# Engineering an antibody Fv against a FeoA family protein

An arginine on a loop is the most distinctive residue of this site on a FeoA family protein from *Succinimonas*. The site also includes strands bearing hydrophobic side chains and the end of a helix.

Target sequence: MLFSELKSGQVAEIKAIKAGELHARRLYEMGFLPHTRISLEHVATLGSPVIAGIRGFCIVLGKKDADSIEVEVISE

Starting Fv: VH: QVQLVQSGAEVKKPGSSVKVSCKASGGNIINDQIIWVRQAPGQGLEWMGRILLSYGVTNYAQKFQGRVTITADKSTTTAYMELSSLRSEDTAVYYCARYVKDGAYPLILDWGQGTLVTVSS VL: DIQMTQSPSTLSASVGDRVTITCRASQSIDDYLAWYQQKPGKAPKLLIYKASTLQSGVPSRFSGSGSGTEFTLTISSLQPDDFATYYCQQSESAPLTFGQGTKLEIK

Here is the predicted structure of the unmutated complex.
Amino acid sequence: MLFSELKSGQVAEIKAIKAGELHARRLYEMGFLPHTRISLEHVATLGSPVIAGIRGFCIVLGKKDADSIEVEVISE
Amino acid sequence: QVQLVQSGAEVKKPGSSVKVSCKASGGNIINDQIIWVRQAPGQGLEWMGRILLSYGVTNYAQKFQGRVTITADKSTTTAYMELSSLRSEDTAVYYCARYVKDGAYPLILDWGQGTLVTVSS
Amino acid sequence: DIQMTQSPSTLSASVGDRVTITCRASQSIDDYLAWYQQKPGKAPKLLIYKASTLQSGVPSRFSGSGSGTEFTLTISSLQPDDFATYYCQQSESAPLTFGQGTKLEIK
Repeated sequence: MLFSELKSGQVAEIKAIKAGELHARRLYEMGFLPHTRISLEHVATLGSPVIAGIRGFCIVLGKKDADSIEVEVISE
Repeated sequence: QVQLVQSGAEVKKPGSSVKVSCKASGGNIINDQIIWVRQAPGQGLEWMGRILLSYGVTNYAQKFQGRVTITADKSTTTAYMELSSLRSEDTAVYYCARYVKDGAYPLILDWGQGTLVTVSS
Repeated sequence: DIQMTQSPSTLSASVGDRVTITCRASQSIDDYLAWYQQKPGKAPKLLIYKASTLQSGVPSRFSGSGSGTEFTLTISSLQPDDFATYYCQQSESAPLTFGQGTKLEIK
């Protein structure tokens, strides 16, 4: 499933980045690596941006980025 | 350089609450994160939680869940940490710090001066 | 939670000595490791992040190495200003956790 499909408070593991080469490289450089734990911390009023929790850090993601991160849910 | 200035030392009774402030100056930190770390006398460092100032989004260490509340006032760029139901074991220096990234690598860069909270009967 | 264990707990050394402090993680943290120096009555100061990257303004006598579960902080020639307590810290996952500290004393 995609990170954009999580519900607030769910925790998942990153499986892959589903994006073109340059976009995927940028996401990897921001730290979105396979086998890394990621959480949906907040969804803005209009549904975008969303806030991801990764390595104890919050990252603000637009829709395009959130749609590019493939995840597997671990817990709620 | 960003400076984090914390409120002064406090002496508290068991069962009460304490609220420590952390105000940033010397830079724009609205998109940064503030973490709270405490250190009991002669002991190591313990992470309590964090807040993303711009959105007010928080996360707490499980040990403090239910007793700690971290908040922010965006108009004053001030973070607050409130710890309730104080016990003698909560006697510590409480630090706020700026949690930032270099690429993929988070780091704790700028630390406040610390606030001593003493809990005694 | 990821447990961080430092050794030794206390280290006595003389000015000019080479010293090494070890940090072990209970599970792999890749290179998401930082080292801090703390002097009495002061907040910790960042020395190293990404296991081996020196923070700006940190003297080159400080170095870090390791990945996975084993990490070292080395001071190549100890100076009087280096007598302090040193902490490692992992940022692979929340909660962020610290080693118990290594106190470096003059002898």

Every structure here is a prediction, and every binding outcome is inferred from those structures rather than measured. Numbering is sequential along each chain. Binder residues carry the prefix VH or VL, and unprefixed residues belong to the target.

## CDR-H3 at the helix end

Round 1 makes the substitution VH A104T, at an alanine whose backbone hydrogen-bonds to that of E29. Against the target, this form is predicted to perform worse than the starting design. Threonine rests against E29 and G31, but the hydrogen bond is gone. Its branched side chain may hold the two backbones apart.

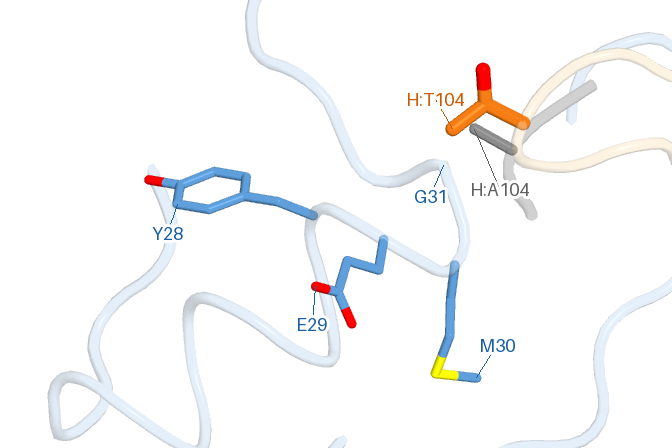
VH A104T, with the old side chain gray, the new one orange and target Y28, E29, M30 and G31 blue. Dashes in these pictures mark polar contacts in a single prediction; only those that persist from model to model count as bonds in the text.

Round 2 tests VH G103H, where glycine only grazes E29 and M30. With histidine, the modelled binder holds the target less firmly. The ring makes no closer contact, so it may constrain the loop while offering nothing in return.

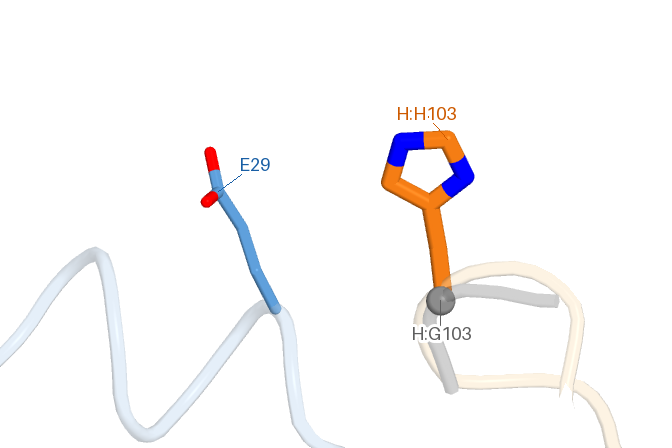
VH G103H beside target E29.

Round 3 replaces the same glycine with a small polar residue, VH G103S. The substitution weakens predicted binding. Serine does gain a hydrogen bond to the E29 backbone, so the contacts do not explain the loss. The starting design remains the best so far.

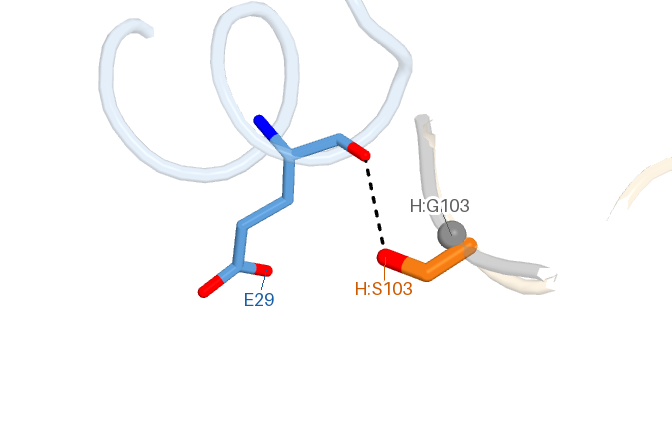
VH G103S beside target E29.

## The light chain and the arginine loop

Round 4 introduces VL Y32F in CDR-L1, where tyrosine both lies against R55 and hydrogen-bonds to it. Predicted affinity rises, and this becomes the best design so far. Phenylalanine keeps the packing without the hydrogen bond. The ring is probably the useful part, since a hydroxyl can cost more to strip of water than its bond repays.

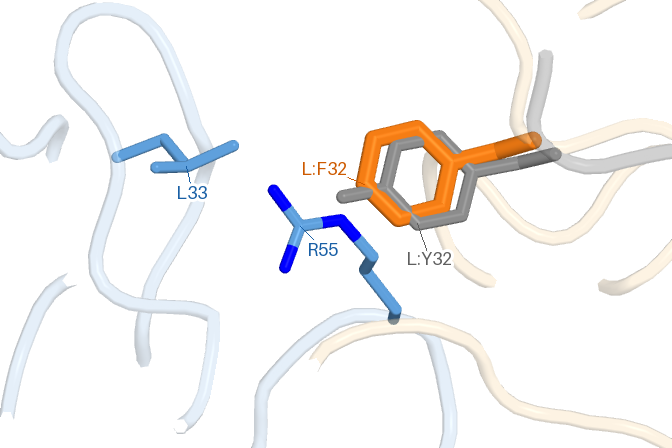
VL Y32F with target L33 and R55.

Round 5 tries VL S91W in CDR-L3, at a serine in marginal contact with R55. This form is predicted to perform far worse than the best design so far. Tryptophan engages R55 no better, and other contacts change: the VH Y99 hydrogen bond moves from the backbone of R55 to that of G56, VH P106 shifts from R55 to F57, and VH R50 stops packing against C58. The bulky ring seems to displace its neighbors.

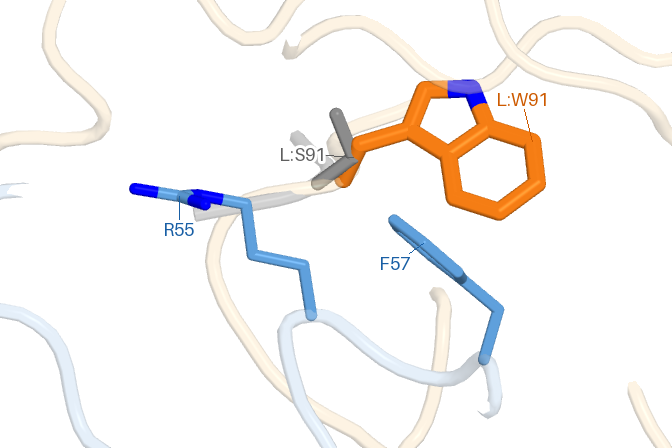
VL S91W with target R55 and F57.

Round 6 adds a methyl group to that serine through VL S91T. The modelled binder holds the target about as firmly, and serine stays. Threonine remains at the fringe of R55, while VH R50 loses its C58 contact. A small addition is apparently tolerated.

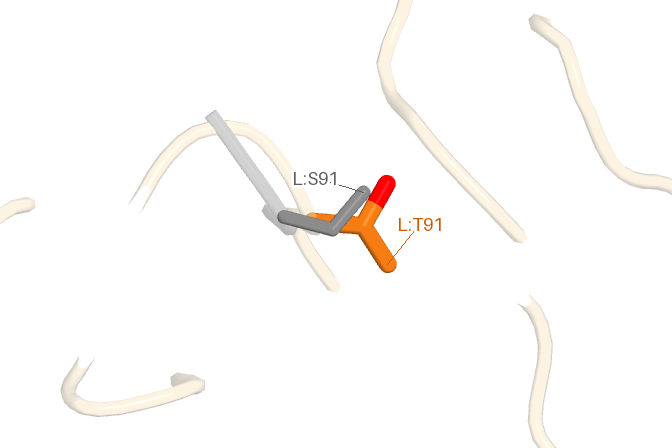
VL S91T, with no target residue near enough to be drawn.

Round 7 exchanges the ring lying against R55 for a flexible chain, VL F32M. The substitution weakens predicted binding. Methionine still contacts R55, but a flat aromatic face probably suits the arginine better, offering rigidity and a possible cation–π interaction.

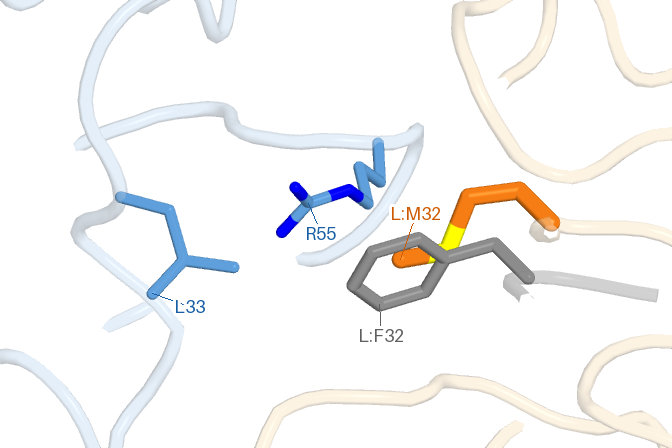
VL F32M with target L33 and R55.

Round 8 returns to the serine at the edge of R55 with VL S91Y. Predicted affinity falls sharply. Tyrosine hardly reaches R55, and the salt bridge between VL E92 and R55 breaks, although VH K101 gains contact with I59 and VH P106 with F57. As with tryptophan, bulk appears to disturb the arrangement around the arginine.

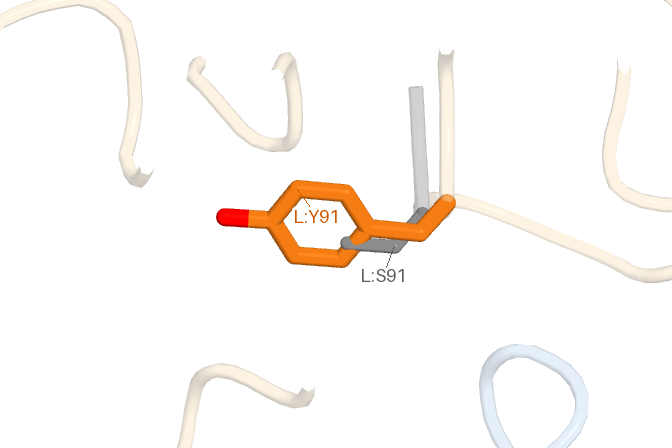
VL S91Y, with no target residue within drawing range.

## CDR-H1 at the strand

Round 9 shortens a side chain with VH Q33N. The glutamine sits against F57 and C58 and hydrogen-bonds to the C58 backbone. The asparagine form is predicted to perform better than the best design so far, and the substitution is carried forward with VL Y32F. The contacts are unchanged and leave the gain unexplained, though a shorter amide may give up less flexibility to make the same bond.

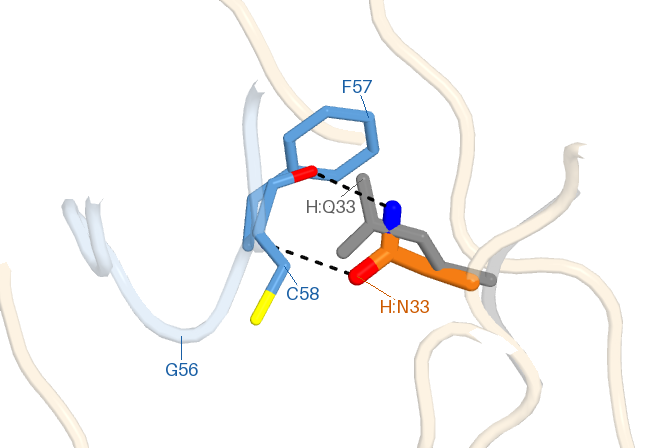
VH Q33N with target G56, F57 and C58.

## Charge on CDR-L3

Round 10 tests VL E92I, replacing the glutamate that forms a salt bridge with R55. With isoleucine, the modelled binder holds the target less firmly. The new side chain only brushes R55, and VH Y99 loses its packing against G56. A hydrophobic group presumably cannot make up for the lost charge pair.

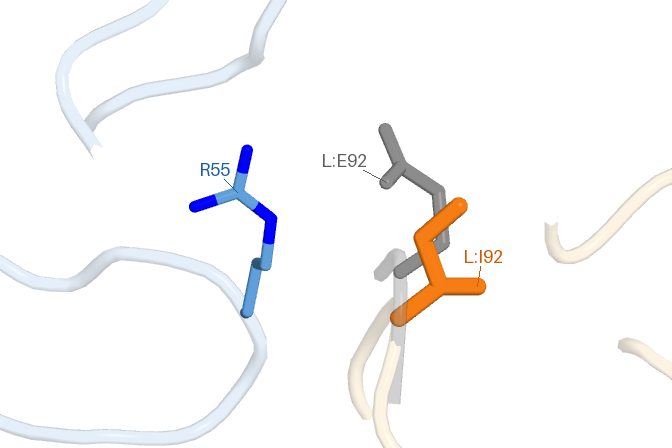
VL E92I beside target R55.

## CDR-H2 across the strands

Round 11 makes VH R50V. In the starting model this arginine also pairs with E41 and hydrogen-bonds to the G56 backbone, but in the best design so far it only leans on C58. The substitution strengthens predicted binding and is kept. Valine has little contact with G56 or C58, while VH N59 gains a hydrogen bond to E41. Removing a long, charged side chain that no longer has a partner on the target may let its neighbors settle more favorably.

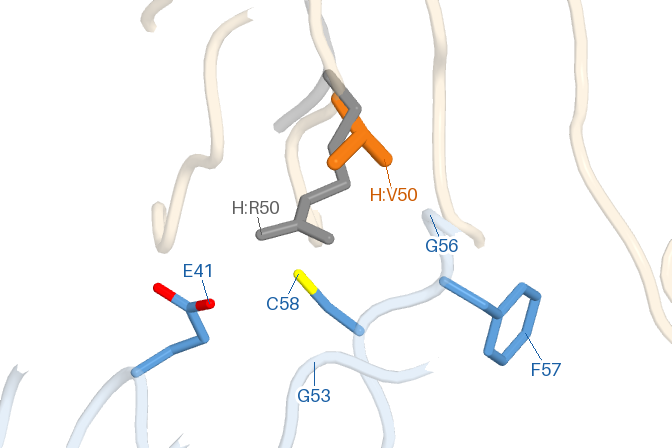
VH R50V with target E41, G53, G56, F57 and C58.

Round 12 introduces VH V57G, at a valine nestled against H42 and I51. Predicted affinity falls relative to the best design so far. Glycine makes only glancing contact with I51 and C58, so lost hydrophobic packing is the likely cause.

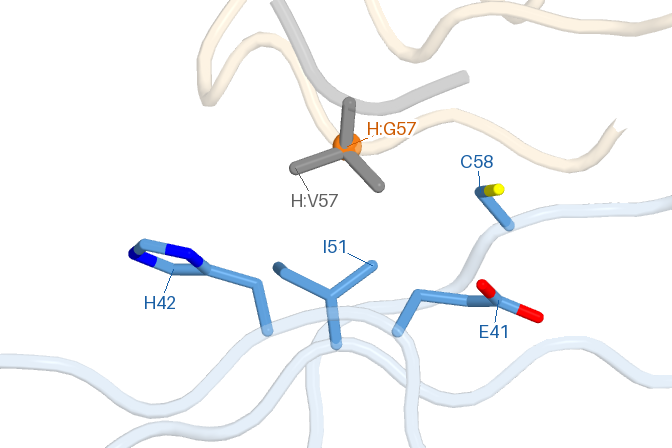
VH V57G with target E41, H42, I51 and C58.

## Along CDR-H3 and CDR-L3

Round 13 revisits the glycine that grazes E29 and M30, with VH G103Q. This form is predicted to perform on a par with the best design so far and is not kept. Glutamine packs against E29, VH P106 gains contact with F57, and VH K101 trades its hydrogen bond to the M30 backbone for packing against that residue. The gains and the loss may cancel.

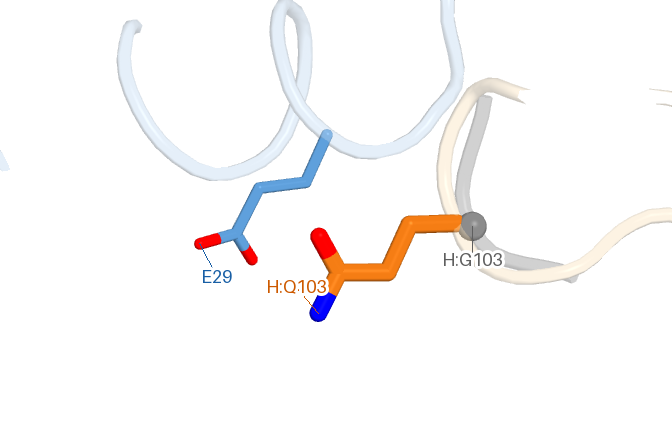
VH G103Q beside target E29.

Round 14 places a positive charge at the same position, VH G103K. The modelled binder holds the target about as firmly, and glycine stays. Lysine forms no salt bridge, only skimming E29 and M30, while VH P106 again meets F57. Size alone cannot explain why lysine and glutamine are tolerated when serine and histidine are not, and the two pairs are tested in different backgrounds.

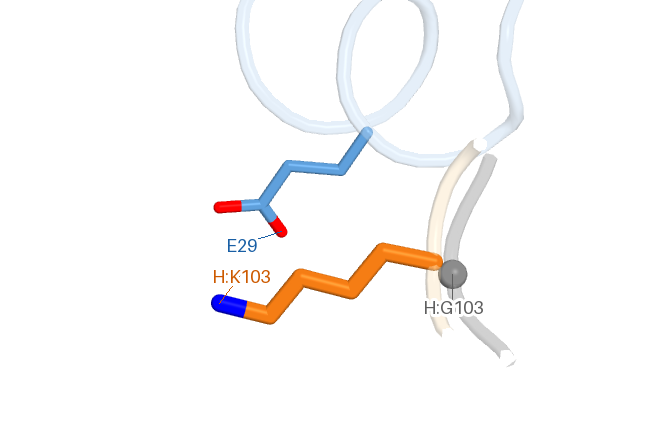
VH G103K beside target E29.

Round 15 tries VH V100I, at a valine in faint contact with F57. The substitution leaves predicted binding essentially as it is and is not adopted. Isoleucine touches F57 just as lightly, suggesting that the extra carbon adds no useful surface.

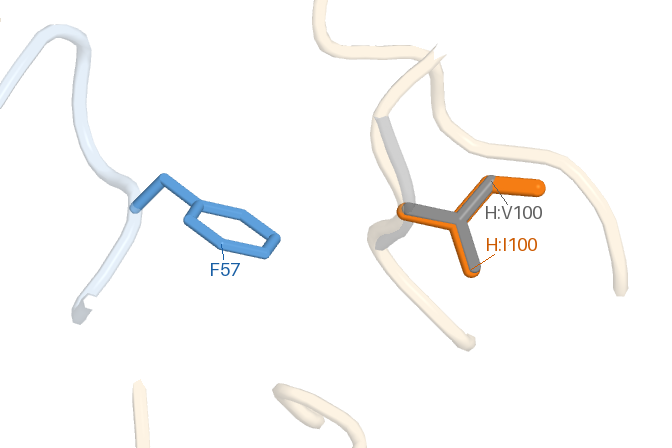
VH V100I beside target F57.

Round 16 makes VL S91R, at the serine bordering R55. Predicted affinity falls steeply. Contact with R55 stays marginal, and the contacts do not account for the drop. Crowding would fit the results for tryptophan, tyrosine and threonine, and repulsion between the two arginines may add to it.

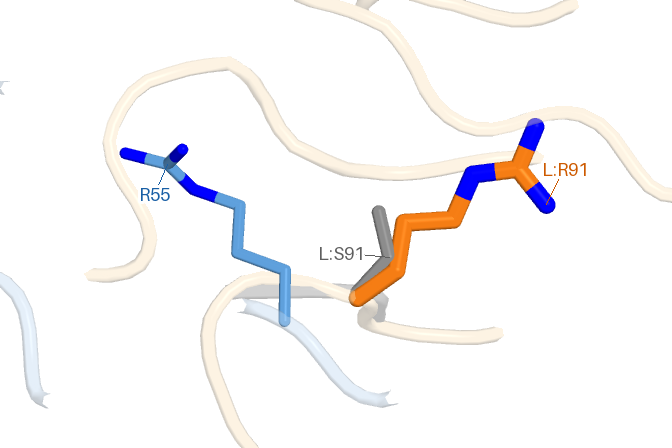
VL S91R beside target R55.

## The whole interface

The best design overall combines VH Q33N/R50V with VL Y32F and is predicted to bind far better than the starting Fv.

Final Fv: VH: QVQLVQSGAEVKKPGSSVKVSCKASGGNIINDNIIWVRQAPGQGLEWMGVILLSYGVTNYAQKFQGRVTITADKSTTTAYMELSSLRSEDTAVYYCARYVKDGAYPLILDWGQGTLVTVSS VL: DIQMTQSPSTLSASVGDRVTITCRASQSIDDFLAWYQQKPGKAPKLLIYKASTLQSGVPSRFSGSGSGTEFTLTISSLQPDDFATYYCQQSESAPLTFGQGTKLEIK

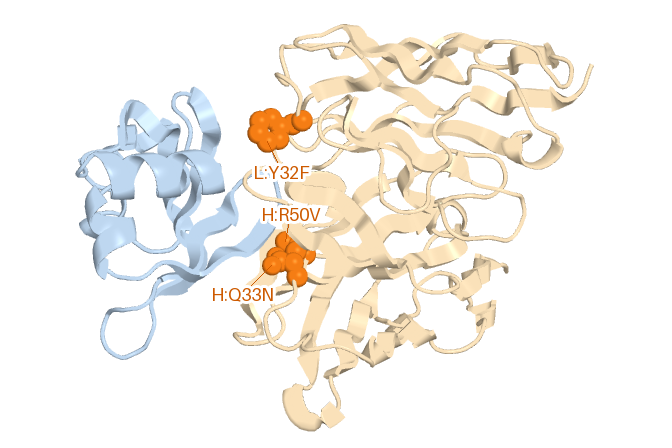
The final complex, with the target pale blue, the binder pale orange and the side chains that differ from the start as orange spheres.

Around R55, the predictions favor an aromatic ring without a hydroxyl at VL 32, an acidic partner at VL 92 and a small residue at VL 91. VH Y99 and VH P106 also hold this loop in the model, though neither is varied.

Along the strands, they favor a short amide at VH 33 to bond with the C58 backbone, valine over arginine at VH 50, and a hydrophobic side chain at VH 57 against H42 and I51. VH L52 and VH Y55 add packing around I51, and VH N59 bonds to E41. At the helix end, alanine at VH 104 preserves the backbone bond to E29, while VH K101 bonds to the M30 backbone.

The predictions argue most strongly against bulk at VL 91. They also disfavor losing the ring or the salt bridge at R55, stripping the side chain from VH 57 and placing threonine at VH 104. At VH 103, nothing tried improves on glycine.